Client: The target is an Hpt domain-containing protein from Pseudomonas aeruginosa.

Target sequence: LNQKRLQRMGAEKIHEWLILFKQHALPLLDEIDIARASQDNEKIKRAAHQLKSSCSSLGMRSASQQCAQLEQQPLSAPLPHEEITRSVAALEAWLIRKT

Starting minibinder: MSEEDIRALAAALEMLFLSYFIEEYGLSEEEQDKVLDAIMGFESEQAFLNYAARWMKRNPEVAEEEKDRLLKGMPEEERRKRLRWLEELMEEV

The two are predicted to dock like this:
Amino acid sequence: LNQKRLQRMGAEKIHEWLILFKQHALPLLDEIDIARASQDNEKIKRAAHQLKSSCSSLGMRSASQQCAQLEQQPLSAPLPHEEITRSVAALEAWLIRKT
Amino acid sequence: MSEEDIRALAAALEMLFLSYFIEEYGLSEEEQDKVLDAIMGFESEQAFLNYAARWMKRNPEVAEEEKDRLLKGMPEEERRKRLRWLEELMEEV
């Protein structure tokens, strides 16, 4: 996680952004699952590209990097689901410590 | 709009704007931090909302795509409420 960005934004803003991220990210992850199964290269790239930027905005560096890898190698790169889940949990733990 | 509604809409547009610029221009972390500083540096959340509404009027194609992102995954009532707020704001500016 990008700790300097989290401190700059503050807990209230991060809380709001995390709610929005979950609303955006879950549909994108579902799209990636479907597109991977149907080998739809372009759908994977578009969804990964959008997910990469959303992860970056919240300072989720590792998740963003995995999305970038998926964007470049849509049919073979590891899927980012677990890293995103882990990063969300870390953000939620960070929020708990700040409240 | 209530104070809580203003805060929620501002947060949504702030995240969407940062994400859009990261996506469109491939920003480095330093460039992302500069954009974030600008977005969060407005006098008030309402001032940012006015700026965002004016920007969206100047960029209607992008605005349409960002409306979809703003509302993805929301219950229909919340979606319609936020669209109404955004449309009213865009008409006022």

Consultant: All structures and outcomes here are computed, with a model's assessment of the interface standing in for any measurement.

Client: What does M15K do? Binder M15, in helix 1, lies against the target's W17, L20 and F21.

Consultant: This candidate is predicted to bind far worse than the starting design, and the model cannot place it reliably. Those target residues form a hydrophobic patch that suits methionine. Lysine probably brings a charge that is costly to shield from water there.

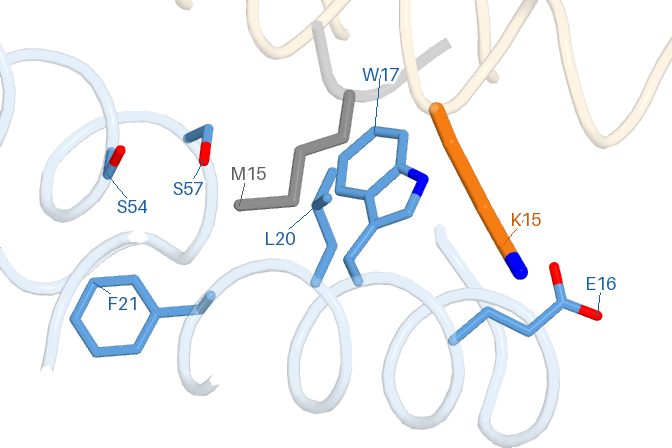
M15K near target E16, W17, L20, F21, S54 and S57, with the old side chain gray, the new one orange and target residues blue. Each close-up shows one of several predicted models, with close polar atoms joined by dashes; the description keeps to bonds found in a majority of the models.

Client: And E23D, further along helix 1? E23 rests against target H49, with a backbone hydrogen bond between them.

Consultant: The score is essentially unchanged, so the starting design remains the running best. D23 still touches and hydrogen-bonds to H49, while binder R69 gains a hydrogen bond to target S53. The shorter acid seems an adequate substitute in this setting.

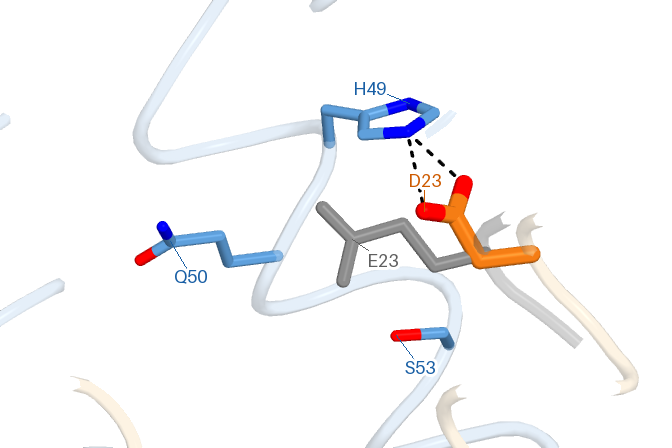
E23D with target H49, Q50 and S53.

Client: How about L18R? This helix 1 leucine sits against the target's W17 and S57.

Consultant: It is far inferior by the score, and no trustworthy binding arrangement emerges. Leucine offers a compact nonpolar surface to the tryptophan ring. Arginine is longer and charged, and probably cannot fit the same space.

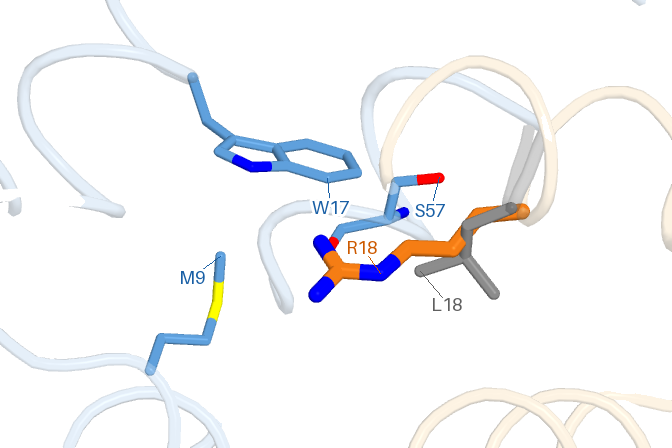
L18R with target M9, W17 and S57.

Client: What about E66M, in helix 4, where the glutamate has no consistent contact with the target?

Consultant: The modelled interface improves, and this candidate becomes the running best. M66 makes no consistent contact either, but binder M15 now reaches target L58, and E23 gains a backbone hydrogen bond with target S53. The effect looks indirect, perhaps a change in how the binder's helices settle together.

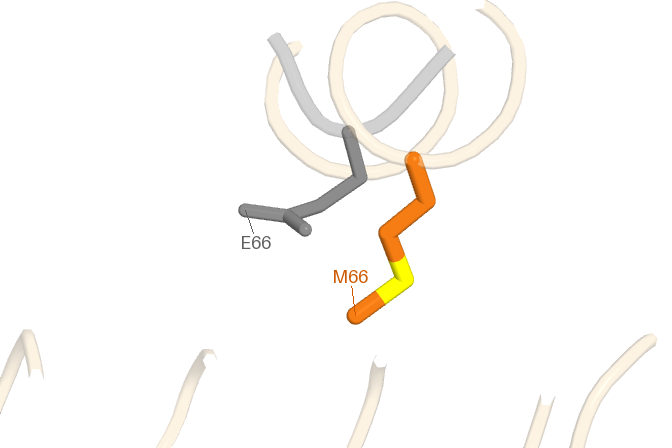
E66M, with no target residue close enough to be drawn.

Client: With E66M in place, what does R82M do? R82, in helix 5, also lacks a lasting target contact.

Consultant: Predicted binding stays about level, and the mutation is not kept. M82 does not engage the target. Binder M15 loses its contact with target L58, and binder M74 its contact with target Q23, so neither appears decisive here.

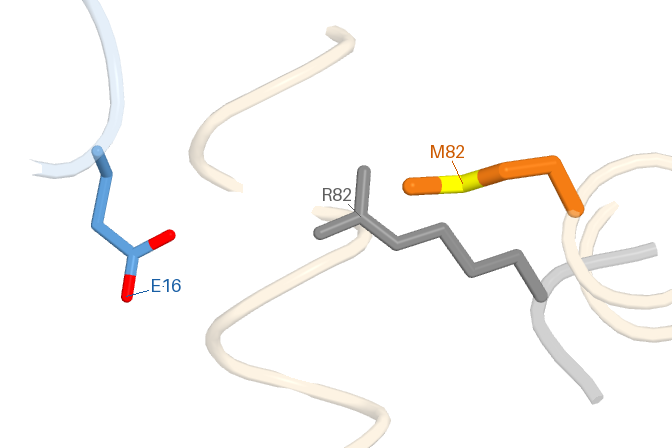
R82M with target E16.

Client: Suppose E23D is made on this running best. E23 now has backbone hydrogen bonds with target H49 and S53, and leans on H49 and Q50.

Consultant: This time it is predicted to impair binding. D23 hydrogen-bonds to H49 and S53 and stays against H49, but no longer touches Q50. Glutamate's extra reach may matter more now that it has that contact. A mutation that is neutral in one design need not be neutral in its successor.

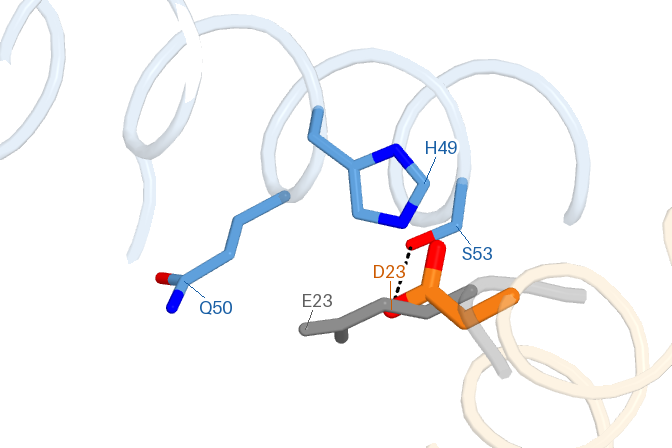
E23D in the E66M design, with target H49, Q50 and S53.

Client: What happens with D37E? In helix 2, D37 forms a salt bridge with target R8.

Consultant: The score hardly moves, and D37 stays. E37 keeps the negative charge but makes no persistent target contact, which suggests that this salt bridge contributes little.

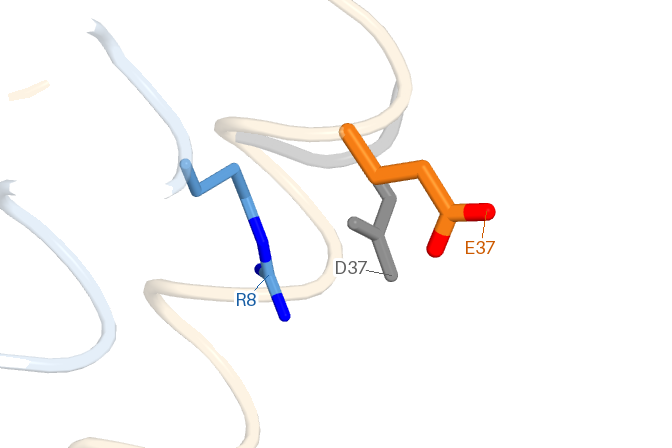
D37E with target R8.

Client: And I22E? The isoleucine, in helix 1, covers the target's S53, S56 and S57.

Consultant: The modelled interface deteriorates. E22 only grazes S53 and S56, and binder E23 loses its backbone hydrogen bond with S53. New hydrogen bonds from binder S19 to target S57 and binder Q32 to target S56 do not compensate. Serines are polar but small, and these seem to form a surface that isoleucine fits closely.

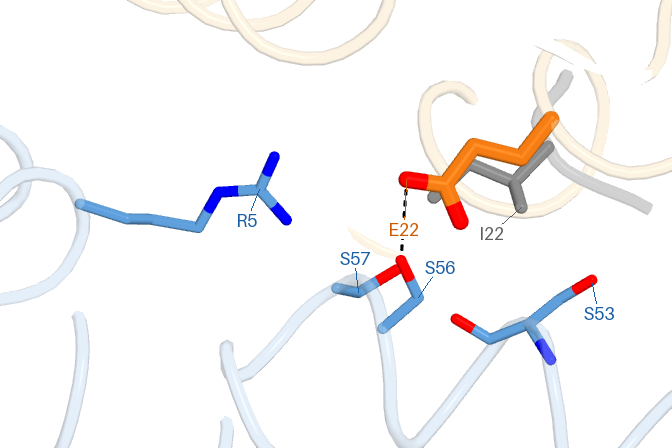
I22E with target R5, S53, S56 and S57.

Client: What about the opposite charge over those same serines, I22R?

Consultant: That candidate is also inferior by the score. R22 hydrogen-bonds to S53 and S57 and lies against S56, but comes close to the positive charge of target R5. Despite some new contacts elsewhere, binder A11 loses target E16 and W17, and binder M15 loses target F21. With either charge faring worse, the likely preference is for an uncharged side chain that fits snugly.

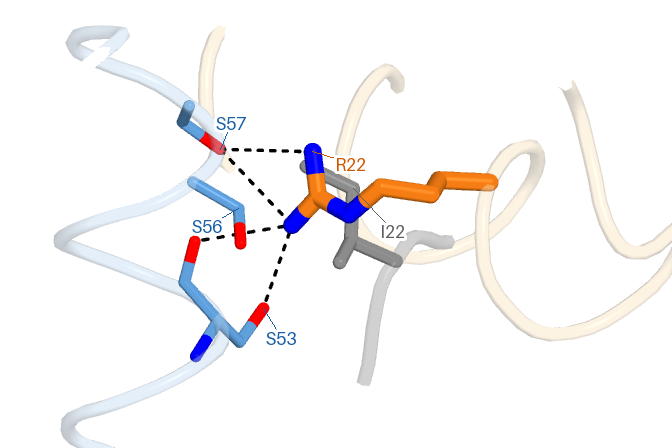
I22R with target S53, S56 and S57.

Client: How does A8I fare? This alanine, early in helix 1, just brushes target E16.

Consultant: It is predicted to bind far better, and joins E66M in the running best. I8 sits firmly against E16. Although glutamate ends in a charge, its stem is nonpolar, and the larger isoleucine probably fills space beside it that alanine leaves open.

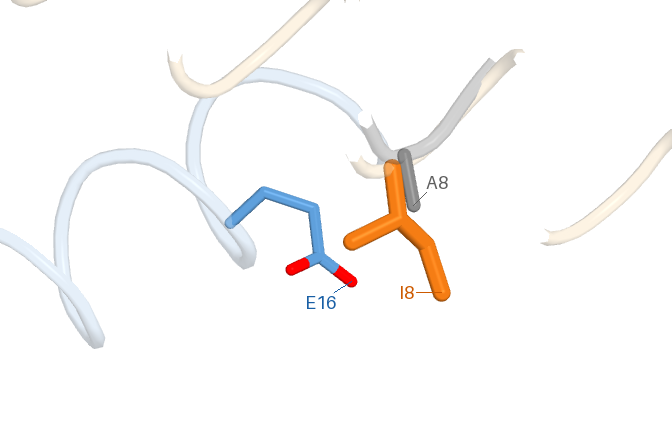
A8I with target E16.

Client: What does E29V do to that design? E29, in helix 2, makes a salt bridge with target R61.

Consultant: The modelled interface deteriorates sharply. V29 only skims the target's N2, R5 and R61, and binder E23 loses its backbone hydrogen bond with target S53. Valine has neither glutamate's charge nor its length, and either could matter beside these arginines.

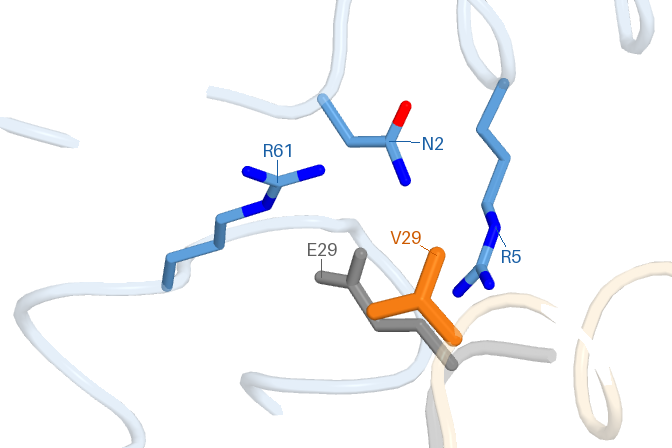
E29V with target N2, R5 and R61.

Client: And S19I? The serine, in helix 1, makes only glancing contact with target S53 and S54.

Consultant: There is no appreciable change in predicted binding, so the serine stays. I19 settles against S54, binder E23 rests on target S53, and binder Q32 hydrogen-bonds to target S56. There appears to be room here, but added contact does not automatically bring a gain.

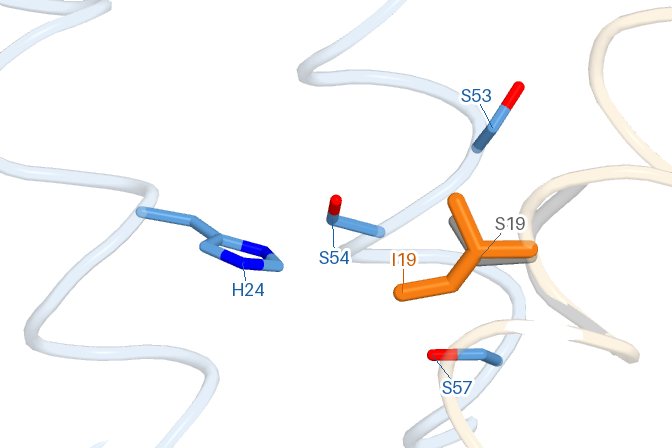
S19I with target H24, S53, S54 and S57.

Client: What about L18M, replacing the leucine that lies against target W17 and S57?

Consultant: It is predicted to impair binding severely. M18 touches the same residues, but binder I8 loses target E16 and binder M15 loses target L58. Binder R7 gains a salt bridge with E16, and binder E14 settles against target K13 and W17, without making up the difference. Taken with L18R, this suggests that leucine's branched shape helps seat helix 1, and that being hydrophobic is not enough.

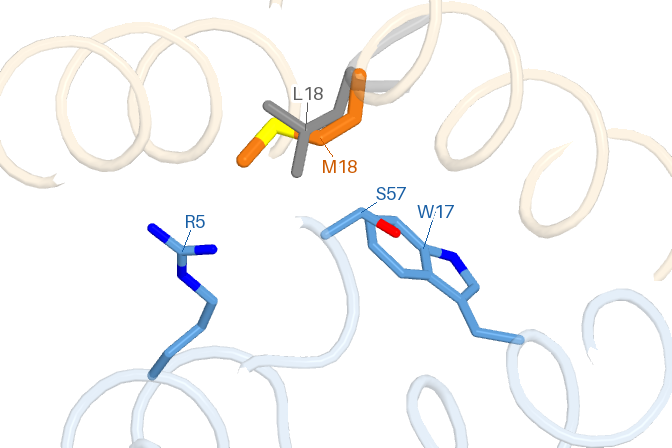
L18M with target R5, W17 and S57.

Client: How does D37Y do, with a ring replacing the aspartate paired with target R8?

Consultant: The candidate is far inferior by the score. Y37 lies against R8 without a salt bridge. New contacts appear elsewhere, including binder E14 with target W17, but binder I8 again loses target E16, and M15 loses target L58. Since D37E gives up the salt bridge without penalty, the likelier cause is the bulky ring shifting the binder, or the loss of negative charge in this area.

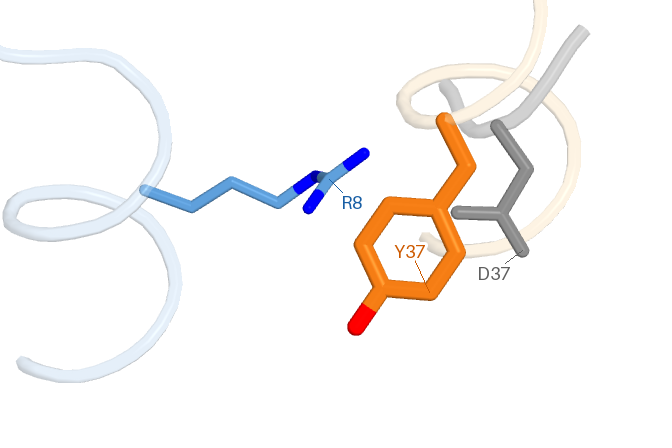
D37Y with target R8.

Client: And E23T? E23 still touches target H49 and Q50, with backbone hydrogen bonds to H49 and S53.

Consultant: It is predicted to bind much worse. T23 touches H49 but has neither the hydrogen bonds nor the Q50 contact. Binder M15 and S19 gain contacts with target S54 and S53, respectively, while binder I8 loses target E16 and I22 loses S53. Threonine is short, uncharged and less suited to a helix, so it may disturb how helix 1 lies.

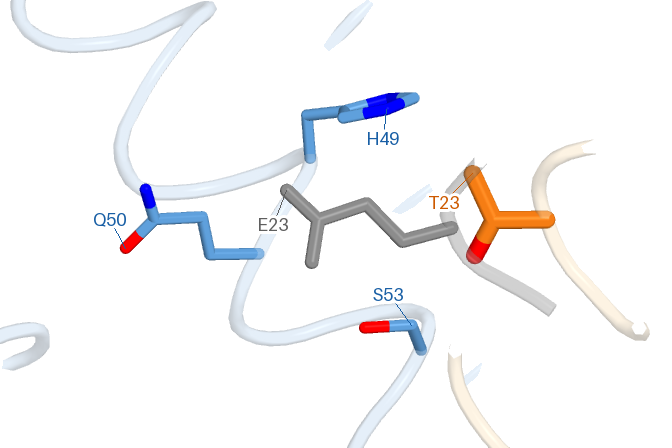
E23T with target H49, Q50 and S53.

Client: What of E29D, shortening the acid that pairs with target R61?

Consultant: The modelled interface deteriorates greatly. Yet D29 keeps the salt bridge, and binder Q32 gains a hydrogen bond to target S56, so the contacts do not explain the result. Alongside E29V, it suggests that glutamate's length, or its greater ease in a helix, matters beyond charge.

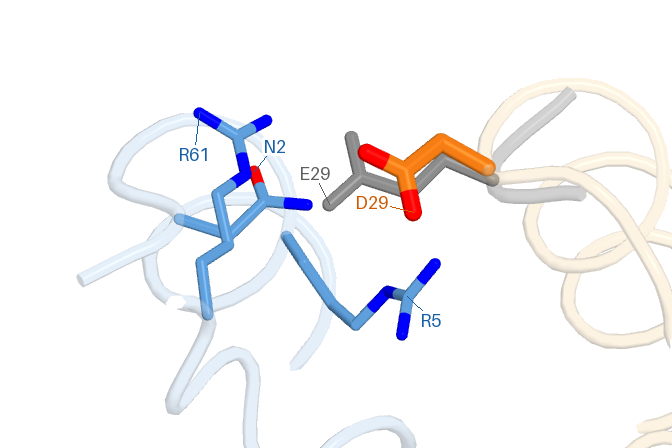
E29D with target N2, R5 and R61.

Client: Which design is best overall?

Consultant: The one carrying E66M and A8I. It is predicted to bind far better than the starting design, and its interface is modelled with confidence.

Final sequence: MSEEDIRILAAALEMLFLSYFIEEYGLSEEEQDKVLDAIMGFESEQAFLNYAARWMKRNPEVAEEMKDRLLKGMPEEERRKRLRWLEELMEEV

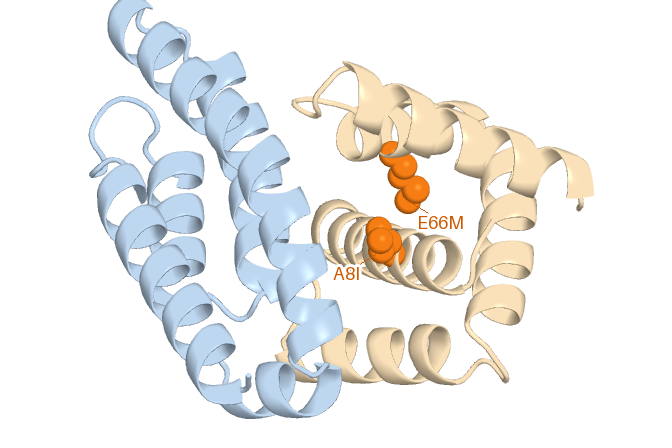
The whole final complex, with the target pale blue, the binder pale orange and the side chains of I8 and M66 as orange spheres.

Client: So what does this target want from a binder?

Consultant: The predictions favor a closely fitted, nonpolar face on binder helix 1. That means isoleucine at 8 against target E16, methionine at 15 on W17, L20, F21 and L58, leucine at 18 against W17 and S57, and isoleucine at 22 over S53, S56 and S57.

They also favor glutamate at binder position 23, beside target H49 and Q50, and at 29, paired with target R61. A small acid at 37 suits the area near target R8, though the salt bridge looks dispensable. Methionine at 66 appears to help indirectly. Binder Q32, D33, L36 and M40 meet the target's R5, R8, M9 and K13, but no candidate tests their importance.

The predictions argue against charged side chains at binder positions 15, 18 and 22, shorter ones at 23 and 29, and a bulky ring at 37. Even conservative mutations such as L18M and E29D can be costly in the model, so shape and length deserve as much attention as chemical class.